# Fitting a helical minibinder to a Flavobacteriaceae protein

The site on this carboxypeptidase-like regulatory domain-containing protein from Flavobacteriaceae mixes greasy side chains with acidic ones and exposed backbone, spread over strands and loops. The chemical problem for a binder, here an 83-residue minibinder, is to shield the nonpolar surface from water without leaving buried polar groups unpaired. Every complex described is a computed model, and every binding outcome is a prediction from those models rather than a measurement.

Target sequence: MKNCKKTTLILLILIFQKSFGQENIITGKVVDNQLTELPMALIKCGSKIIDTTDFSGNFKFKLTPEIKKITIEFIGFDSETITISGNCNVIEVVMLESGIYDFVSLKTAERKRNRRRNKLLPKLYAEAYQKKIFRNEKPCW

Starting binder: NILDKMENILKKVKKDDELEEGFREFYEVYEELEEELEEEEDLSEEEKAKEKSEGEKMFKKLYKKFKKFKKKEKEKEKEKEKE

Modelled complex:
Amino acid sequence: MKNCKKTTLILLILIFQKSFGQENIITGKVVDNQLTELPMALIKCGSKIIDTTDFSGNFKFKLTPEIKKITIEFIGFDSETITISGNCNVIEVVMLESGIYDFVSLKTAERKRNRRRNKLLPKLYAEAYQKKIFRNEKPCW
Amino acid sequence: NILDKMENILKKVKKDDELEEGFREFYEVYEELEEELEEEEDLSEEEKAKEKSEGEKMFKKLYKKFKKFKKKEKEKEKEKEKE
Repeated sequence: MKNCKKTTLILLILIFQKSFGQENIITGKVVDNQLTELPMALIKCGSKIIDTTDFSGNFKFKLTPEIKKITIEFIGFDSETITISGNCNVIEVVMLESGIYDFVSLKTAERKRNRRRNKLLPKLYAEAYQKKIFRNEKPCW
Repeated sequence: NILDKMENILKKVKKDDELEEGFREFYEVYEELEEELEEEEDLSEEEKAKEKSEGEKMFKKLYKKFKKFKKKEKEKEKEKEKE
């Protein structure tokens, strides 16, 4: 003599759980400084490759609590490290080719890289938005 | 010779649908280059940087092939729109 009320309650809980699982998807797009997509760029969490971009420069992965920071890598380009926080679910990135900084300290090379980024990136992100390549005018990350 | 492997990958990629395997193989061979250079004791840091730079130049050639295929596709689309 088993009652049906317990079975109905369990079914409602299962339906409710499915609705919450799909809100944690991270998507994004990666382009170079000419706004050409970067195909097969590596999306890494630590040393683990969690995704690669497709031939339109797009990537997509399911966010888990362990993923707090990702690094985007493409051979010959400065990597980009992104901290996952807030309501930033669409990650759009412009990557710059690595500069050649022979015979300078690591601190000097980092300073020159940051200066170049600050000079170039705001204009490139605005251009990507204007051309409808990016959905947002400014990165949320 | 790792650089010869990279050159062979570049020669194999002749069509758009071969690009994905080309990138994948190149990443594997580039990782081998980095591991070999890290373990090499007979080369100076300058010589190691030169070898790594040659690998990066070959990867840029692969990326340039991708750009050329994308540019040709755009040109074909424009010709069809004129008709």

The binder meets the target with helices 2 and 3. Each mutant is made from, and compared with, the parent sequence, meaning the best design up to that point.

## 1. E56P+F66E

Grafting E56P+F66E onto the parent sequence greatly loosens its predicted grip on the target. In binder helix 3, Phe66 lies against the target's Glu37, Pro39 and Phe55, whereas Glu66 finds no lasting partner. Pro56 still touches target Ile75, but the binder's Phe23, Tyr27 and Tyr63 all lose contacts. A carboxylate near an acidic loop and a proline within a helix are both plausible liabilities, and this mutant cannot separate them. Neither swap is kept.

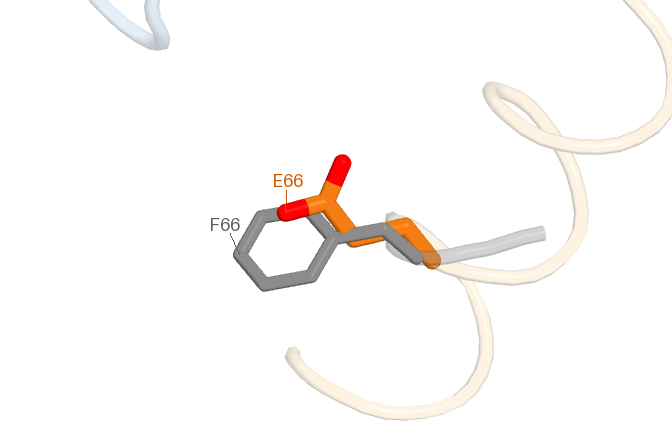
F66E, with the old binder laid onto the new pose, has no target residue near enough to draw; close-ups show old side chains in gray, new ones in orange and target residues in blue. Here and below, any dashes link polar atoms that lie close in one sampled model; the text follows the consensus of the predictions, so the two can differ.

## 2. Y63K

The prediction marks Y63K as probably a far worse binder. Tyr63, in binder helix 3, hydrogen-bonds to the target's Asp32 and Glu37 backbone while covering Leu38, Pro39 and Phe74. Lysine makes a salt bridge with target Asp32 and retains some packing, but gives up Pro39 and the backbone bond. The charge pair apparently cannot repay the cost of placing lysine in these partly nonpolar surroundings. Tyr63 stays.

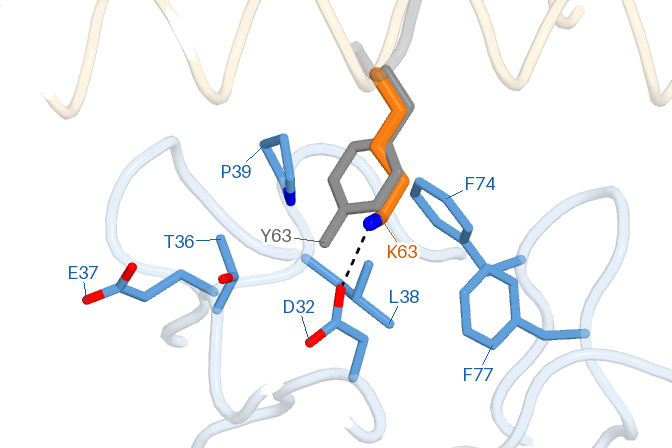
Y63K among target Asp32, Glu37, Leu38, Pro39, Phe74 and Phe77.

## 3. E56D+F59I

Predicted affinity for the E56D+F59I mutant drops sharply. In binder helix 3, Phe59 spans the target's Phe74 and Ile75, but isoleucine reaches only Phe74. Asp56 preserves the contact with target Ile75, while the binder's Tyr27 loses it. Removing the broad ring may loosen the whole nonpolar cluster, although aspartate, a poor helix former, could contribute. Both swaps are dropped.

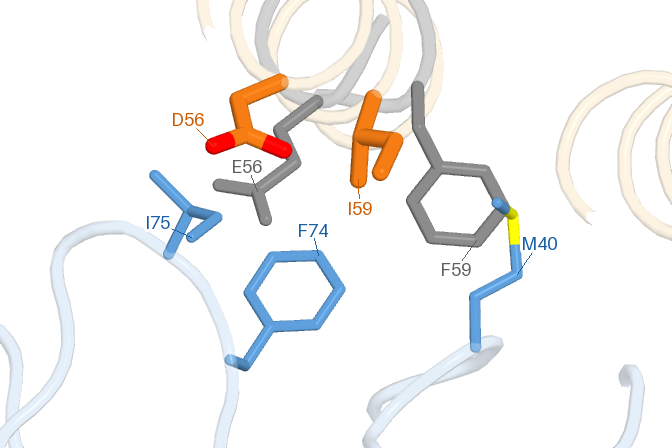
E56D+F59I beside target Met40, Phe74 and Ile75, with the old binder laid onto the new pose.

## 4. K60N+K70Y

With K60N+K70Y, the binder is expected to bind the target less readily. Both helix 3 lysines form salt bridges, Lys60 with target Glu97 and Lys70 with target Glu37. Asn60 has no stable contact, and Tyr70 merely rests against Glu37. Losing charge complementarity to these acids is a reasonable explanation, and the lysines remain.

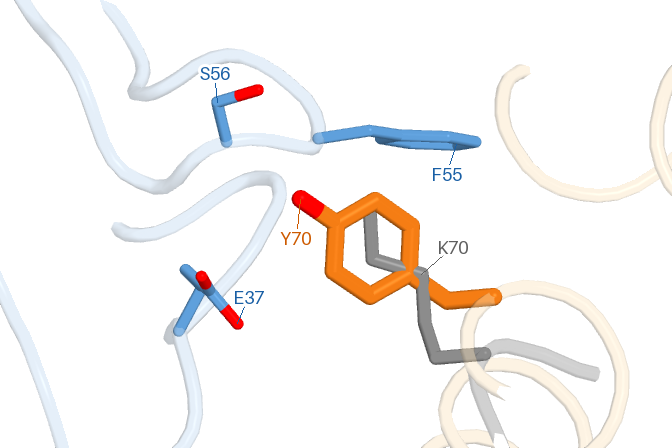
K70Y near target Glu37, Phe55 and Ser56.

## 5. Y63W+F66Y

As a variant of the parent sequence, Y63W+F66Y is a much weaker binder in the model. Binder Trp63 still covers the target's Leu38, Pro39 and Phe74, but lacks tyrosine's hydrogen bonds to Asp32 and the Glu37 backbone. Binder Tyr66 keeps the old ring's packing and bonds to that backbone itself. The bulky indole may fit poorly, though this pair alone cannot assign blame. The parent sequence stands.

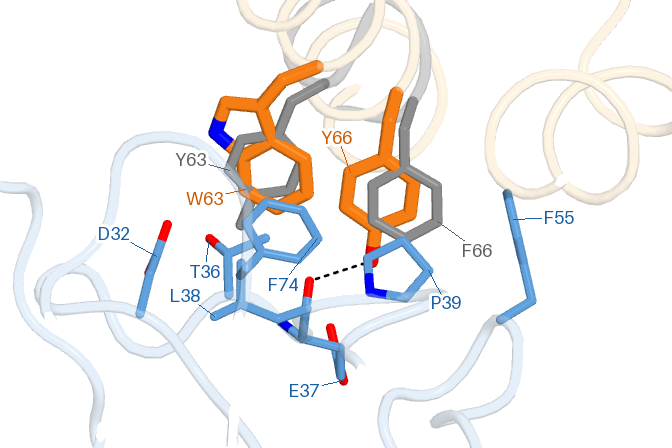
Y63W+F66Y with target Asp32, Glu37, Leu38, Pro39, Phe55 and Phe74.

## 6. F66Y

When F66Y is introduced alone, the modelled complex is tighter. The ring stays on the target's Glu37, Pro39 and Phe55, and the residue now also reaches Thr36 and hydrogen-bonds to the Phe55 backbone. Binder Phe69 joins in against target Phe55, although binder Tyr27 loses its bond to the target's Met40 backbone.

The hydroxyl seems to add a polar anchor while preserving the aromatic packing. This also points to Y63W as the harmful swap in mutant 5. F66Y is carried forward.

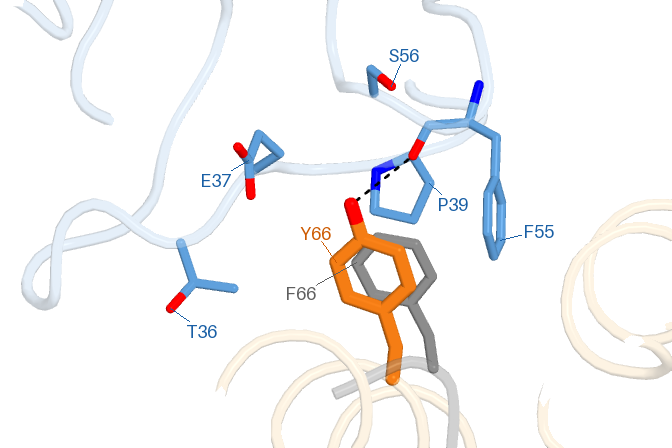
F66Y against target Thr36, Glu37, Pro39, Phe55 and Ser56.

## 7. L19S+E56D

Adding L19S+E56D to the parent sequence severely weakens its computed hold on the target. Beforehand, Leu19 in binder helix 2 touches target Phe55, and binder Glu56 touches target Ile75. The mutant cannot be placed reliably, so its contacts offer no explanation. Both swaps shorten a contacting side chain and lower helix propensity, which may matter. Neither is retained.

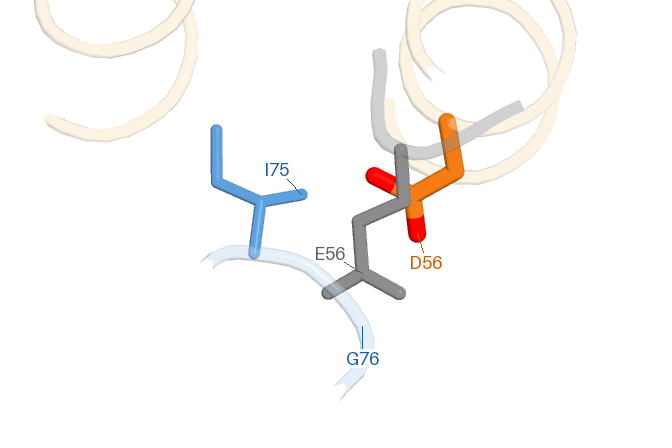
E56D near target Ile75 and Gly76.

## 8. F23L+E56R

F23L+E56R is, by prediction, probably a far worse binder. Phe23 in binder helix 2 covers the target's Pro39, Met40 and Phe55, while leucine holds only Phe55. Binder position 56 moves from target Ile75 to Met40 and Leu42 as the pose shifts, and the binder's Leu19 and Glu20 come away from the surface. Either the smaller side chain or the charge reversal could drive this rearrangement. The pair is discarded.

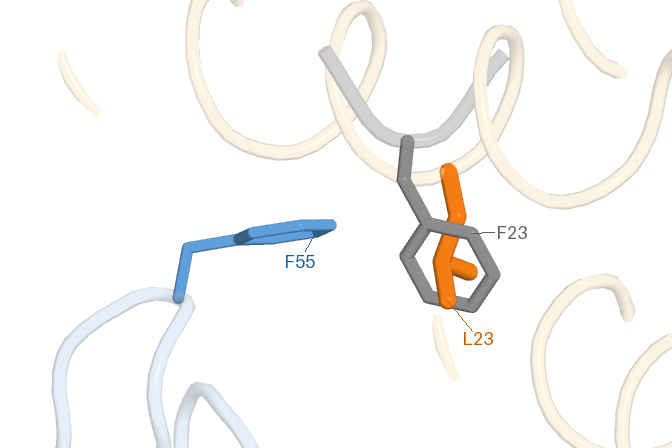
F23L beside target Phe55, with the old binder laid onto the new pose.

## 9. R24M+Y63V

Predicted affinity for the R24M+Y63V mutant goes up. Arg24 in binder helix 2 only grazes target Met40, whereas methionine settles on the target's strand residues Leu42 and Thr52. Binder Val63 surrenders all of tyrosine's hydrogen bonds and just brushes target Pro39 and Phe74.

The binder shifts: its Tyr27 regains the bond to the target's Met40 backbone, its Tyr66 reaches Met40 and its Lys67 meets Pro39, while its Leu19 and Glu20 leave target Phe55. A smaller residue at 63 may let the helices reseat, with methionine supplying nonpolar contact on the strands. Both swaps enter the parent sequence.

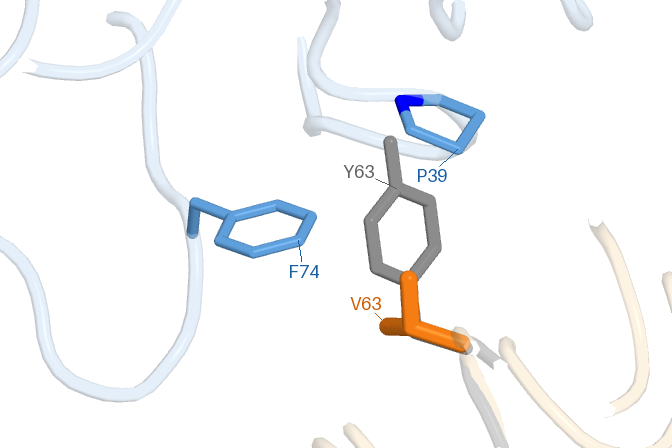
Y63V near target Pro39 and Phe74, with the old binder laid onto the new pose.

## 10. F59H

Carrying F59H, the binder is predicted to engage the target far less readily. Binder His59 touches the target's Phe74 and Ile75 just as phenylalanine does, and even adds a hydrogen bond to the Ile75 backbone. The contacts therefore do not explain the loss. One possibility is that stripping water from a polar imidazole costs more than the bond returns. Phe59 stays.

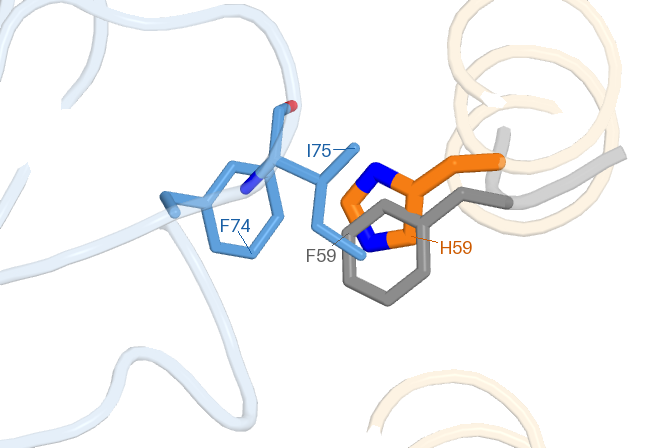
F59H against target Phe74 and Ile75.

## 11. Y27L+K70Y

Relative to the parent sequence, Y27L+K70Y is computed to be a much weaker binder. In the parent, Tyr27 of helix 2 bonds to the target's Met40 backbone and lies on Leu42 and Ile75, while binder Lys70 leans on target Phe55. The mutant has no dependable pose. Leucine cannot supply that side-chain hydrogen bond, but K70Y also appears in the weaker mutant 4, so either swap may be responsible. Both are rejected.

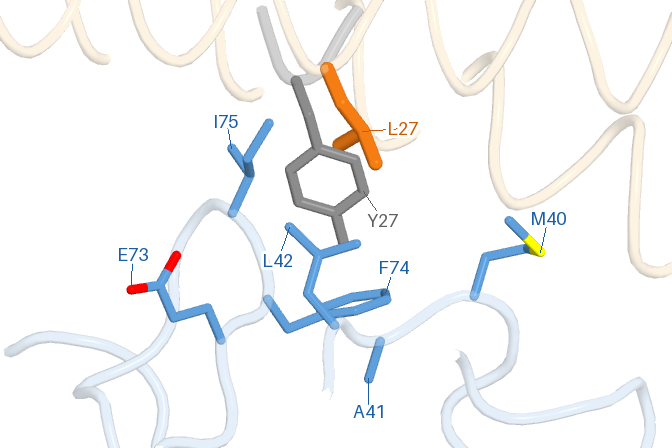
Y27L laid onto the earlier design's pose, near target Met40, Ala41, Leu42 and Ile75.

## 12. V63Y

When V63Y is introduced, the predicted complex is far weaker. The restored binder tyrosine recovers its hydrogen bonds to the target's Asp32 and Glu37 backbone, and binder Leu19 and Glu20 return to target Phe55. In exchange, the binder's Met24, Phe26 and Tyr66 lose target Leu42, Ile75 and Met40, respectively.

This single swap shows that valine matters when Met24 is present. Tyrosine makes richer local contacts, yet seems to impose a poorer seating on the rest of the binder. Val63 is retained.

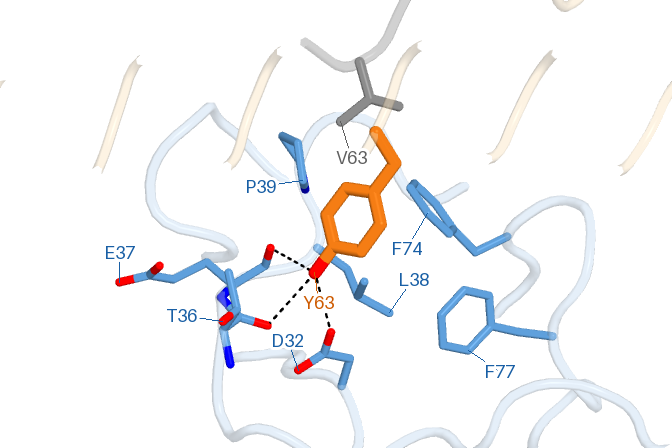
V63Y among target Asp32, Glu37, Leu38, Pro39 and Phe74.

## 13. F59L+K67L

Grafting F59L+K67L onto the parent sequence is expected to loosen its grip greatly. In binder helix 3, Phe59 covers target Phe74 and Ile75, and Lys67 lies along target Pro39 and Phe55. No trustworthy arrangement emerges for the mutant. The result agrees with the earlier losses on replacing Phe59, though the effect of K67L is not isolated. The parent sequence is unchanged.

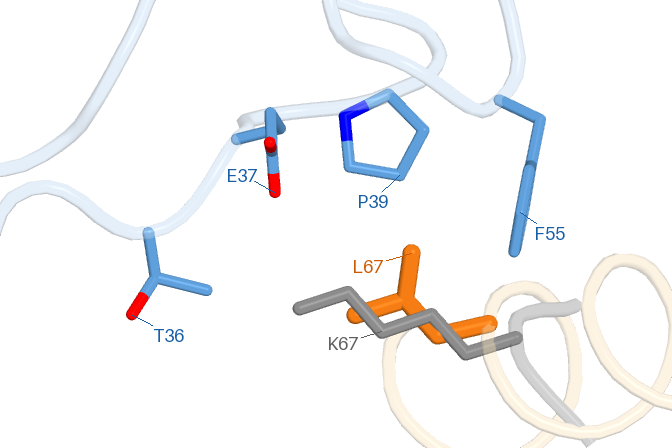
K67L laid onto the earlier design's pose, beside target Thr36, Glu37, Pro39 and Phe55.

## 14. E18D+E56I

The model marks E18D+E56I as probably a better binder. Position 18 in binder helix 2 has no persistent target contact with either acid. Binder Ile56 sits on target Gly76, as the glutamate does, and binder Glu20 loses target Met40, so the contacts show no obvious gain. Isoleucine may suit the nonpolar loop around target Ile75 better than a carboxylate, but the credit cannot be divided. Both swaps are carried forward.

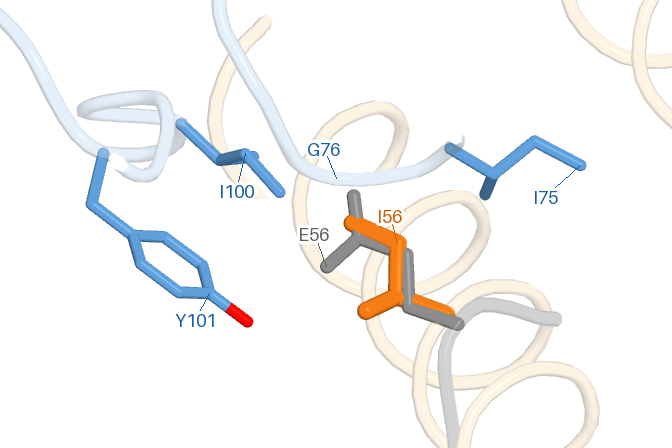
E56I with target Ile75, Gly76, Ile100 and Tyr101.

## 15. Y30F+V63Y

Predicted affinity for the Y30F+V63Y mutant falls steeply. Position 30 in binder helix 2 touches target Ile75 with or without its hydroxyl. Binder Tyr63 again bonds to the target's Asp32 and Glu37 backbone, and the pose shifts, taking the binder's Met24, Ile56 and Tyr66 off target Leu42, Gly76 and Met40, respectively. The resemblance to mutant 12 suggests that V63Y accounts for at least part of the loss. Neither swap is kept.

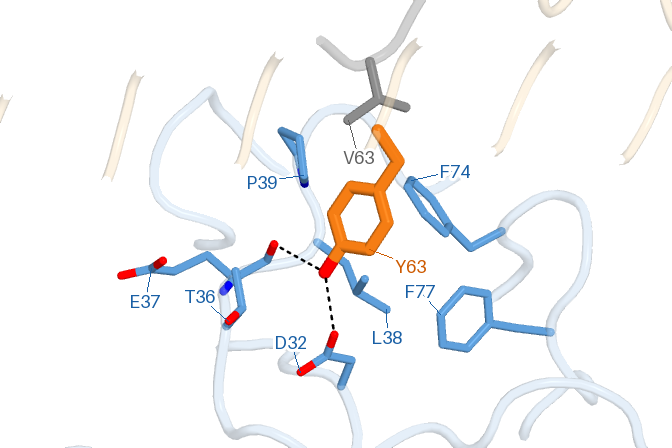
V63Y beside target Asp32, Glu37, Leu38, Pro39, Phe74 and Phe77.

## 16. V63Y

With V63Y alone, now in the Asp18 and Ile56 background, the binder is predicted to bind less readily. Its Tyr63 bonds to target Asp32 and the Thr36 and Glu37 backbone, but the shifted pose again costs binder Met24, Phe26 and Tyr66 the same contacts as in mutant 12. The decline is milder than in mutant 15, hinting that Y30F carries a cost of its own. Val63 stays.

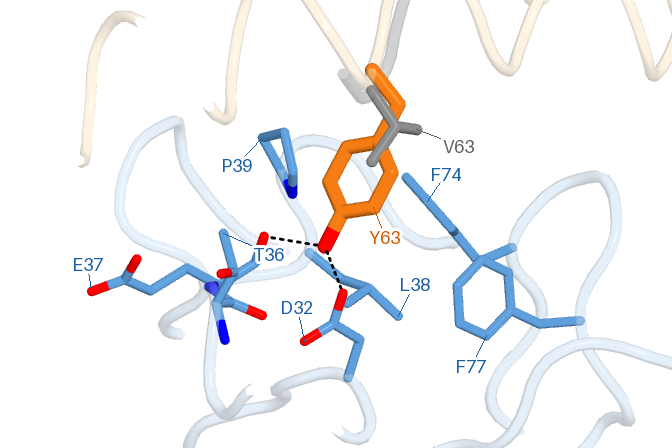
V63Y near target Asp32, Thr36, Glu37, Pro39 and Phe74, with the old binder laid onto the new pose.

## 17. F23Y+S53A

As a variant of the parent sequence, F23Y+S53A is a far weaker binder by prediction. Binder Phe23 rests on target Met40. Tyrosine also reaches target Pro39, but the binder moves and its Met24 leaves target Leu42. Position 53 in binder helix 3 makes no lasting contact before or after. An unpaired hydroxyl on a nonpolar patch is the likelier cause, though this is not isolated. Both swaps are dropped.

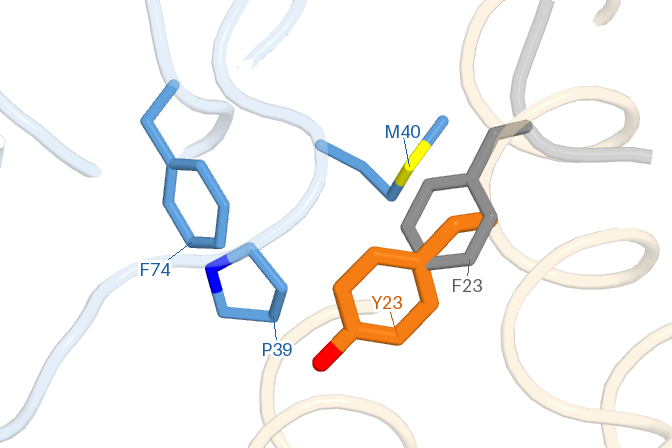
F23Y against target Pro39, Met40 and Phe74.

## 18. F23Y+Y27F

When F23Y+Y27F is introduced, the computed complex is much weaker. In binder helix 2, the pair adds a hydroxyl to the ring resting on target Met40 and removes one from Tyr27, which bonds to that target residue's backbone. The mutant's pose is too uncertain to read contacts from. The placement of the hydroxyl plausibly matters, but either swap could account for the loss, and neither is kept.

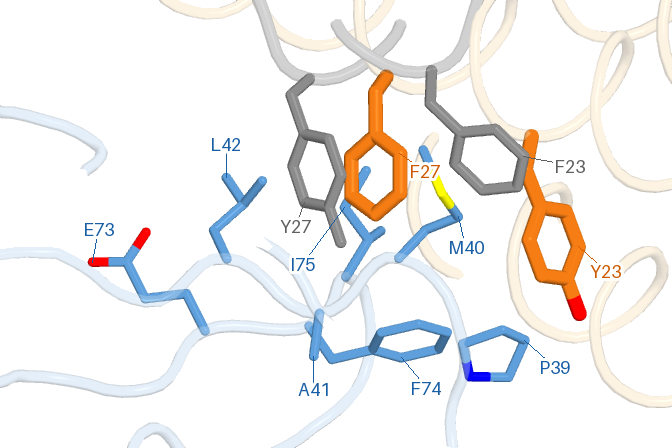
F23Y+Y27F among target Pro39, Met40, Leu42, Phe74 and Ile75.

## The resulting design

The best design is mutant 14, which carries E18D+R24M+E56I+Y63V+F66Y relative to the start. It is predicted to bind far better than the starting binder, and its interface is modelled with confidence.

Final binder: NILDKMENILKKVKKDDDLEEGFMEFYEVYEELEEELEEEEDLSEEEKAKEKSEGIKMFKKLVKKYKKFKKKEKEKEKEKEKE

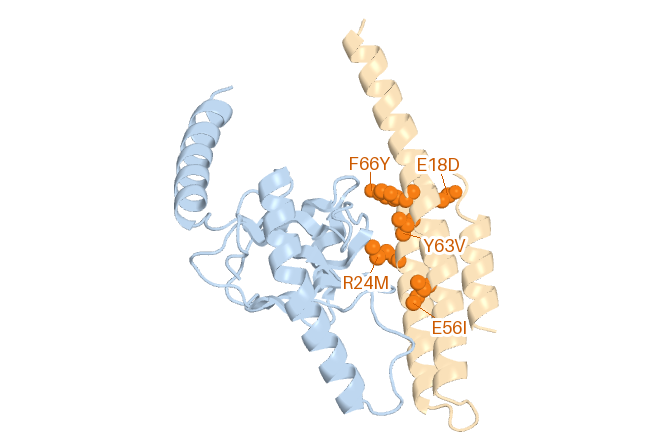
The whole final complex, with the target in pale blue, the binder in pale orange and side chains that differ from the start as orange spheres.

## What this target wants from a binder

The predictions favor an aromatic core over the target's nonpolar residues. Binder Phe23 covers target Met40, binder Phe59 covers target Phe74 and Ile75, and the binder's Phe26, Tyr27 and Tyr30 gather around that same isoleucine. Tyrosine suits binder positions 27 and 66, where it can both pack and hydrogen-bond to the target backbone, at Met40 and Phe55 respectively. Only at 66 is the hydroxyl's benefit isolated.

Around this core, the favored binder has nonpolar Met24 on target Leu42 and Ile56 on target Gly76, although each arrives with a second swap. Its Lys67 and Lys70 lie against target Pro39 and Phe55. With Met24 present, a small valine at binder position 63 is preferred to tyrosine, apparently because it lets both helices seat better.

The predictions argue against lysine or tryptophan at binder position 63 and against replacing Phe59. With less certainty, since the swaps come in pairs, they also disfavor altering binder Phe23 or Tyr27, or placing an acid at 66. An added hydrogen bond or salt bridge is no guarantee of stronger predicted binding here, particularly if it buries a polar group or displaces packing elsewhere.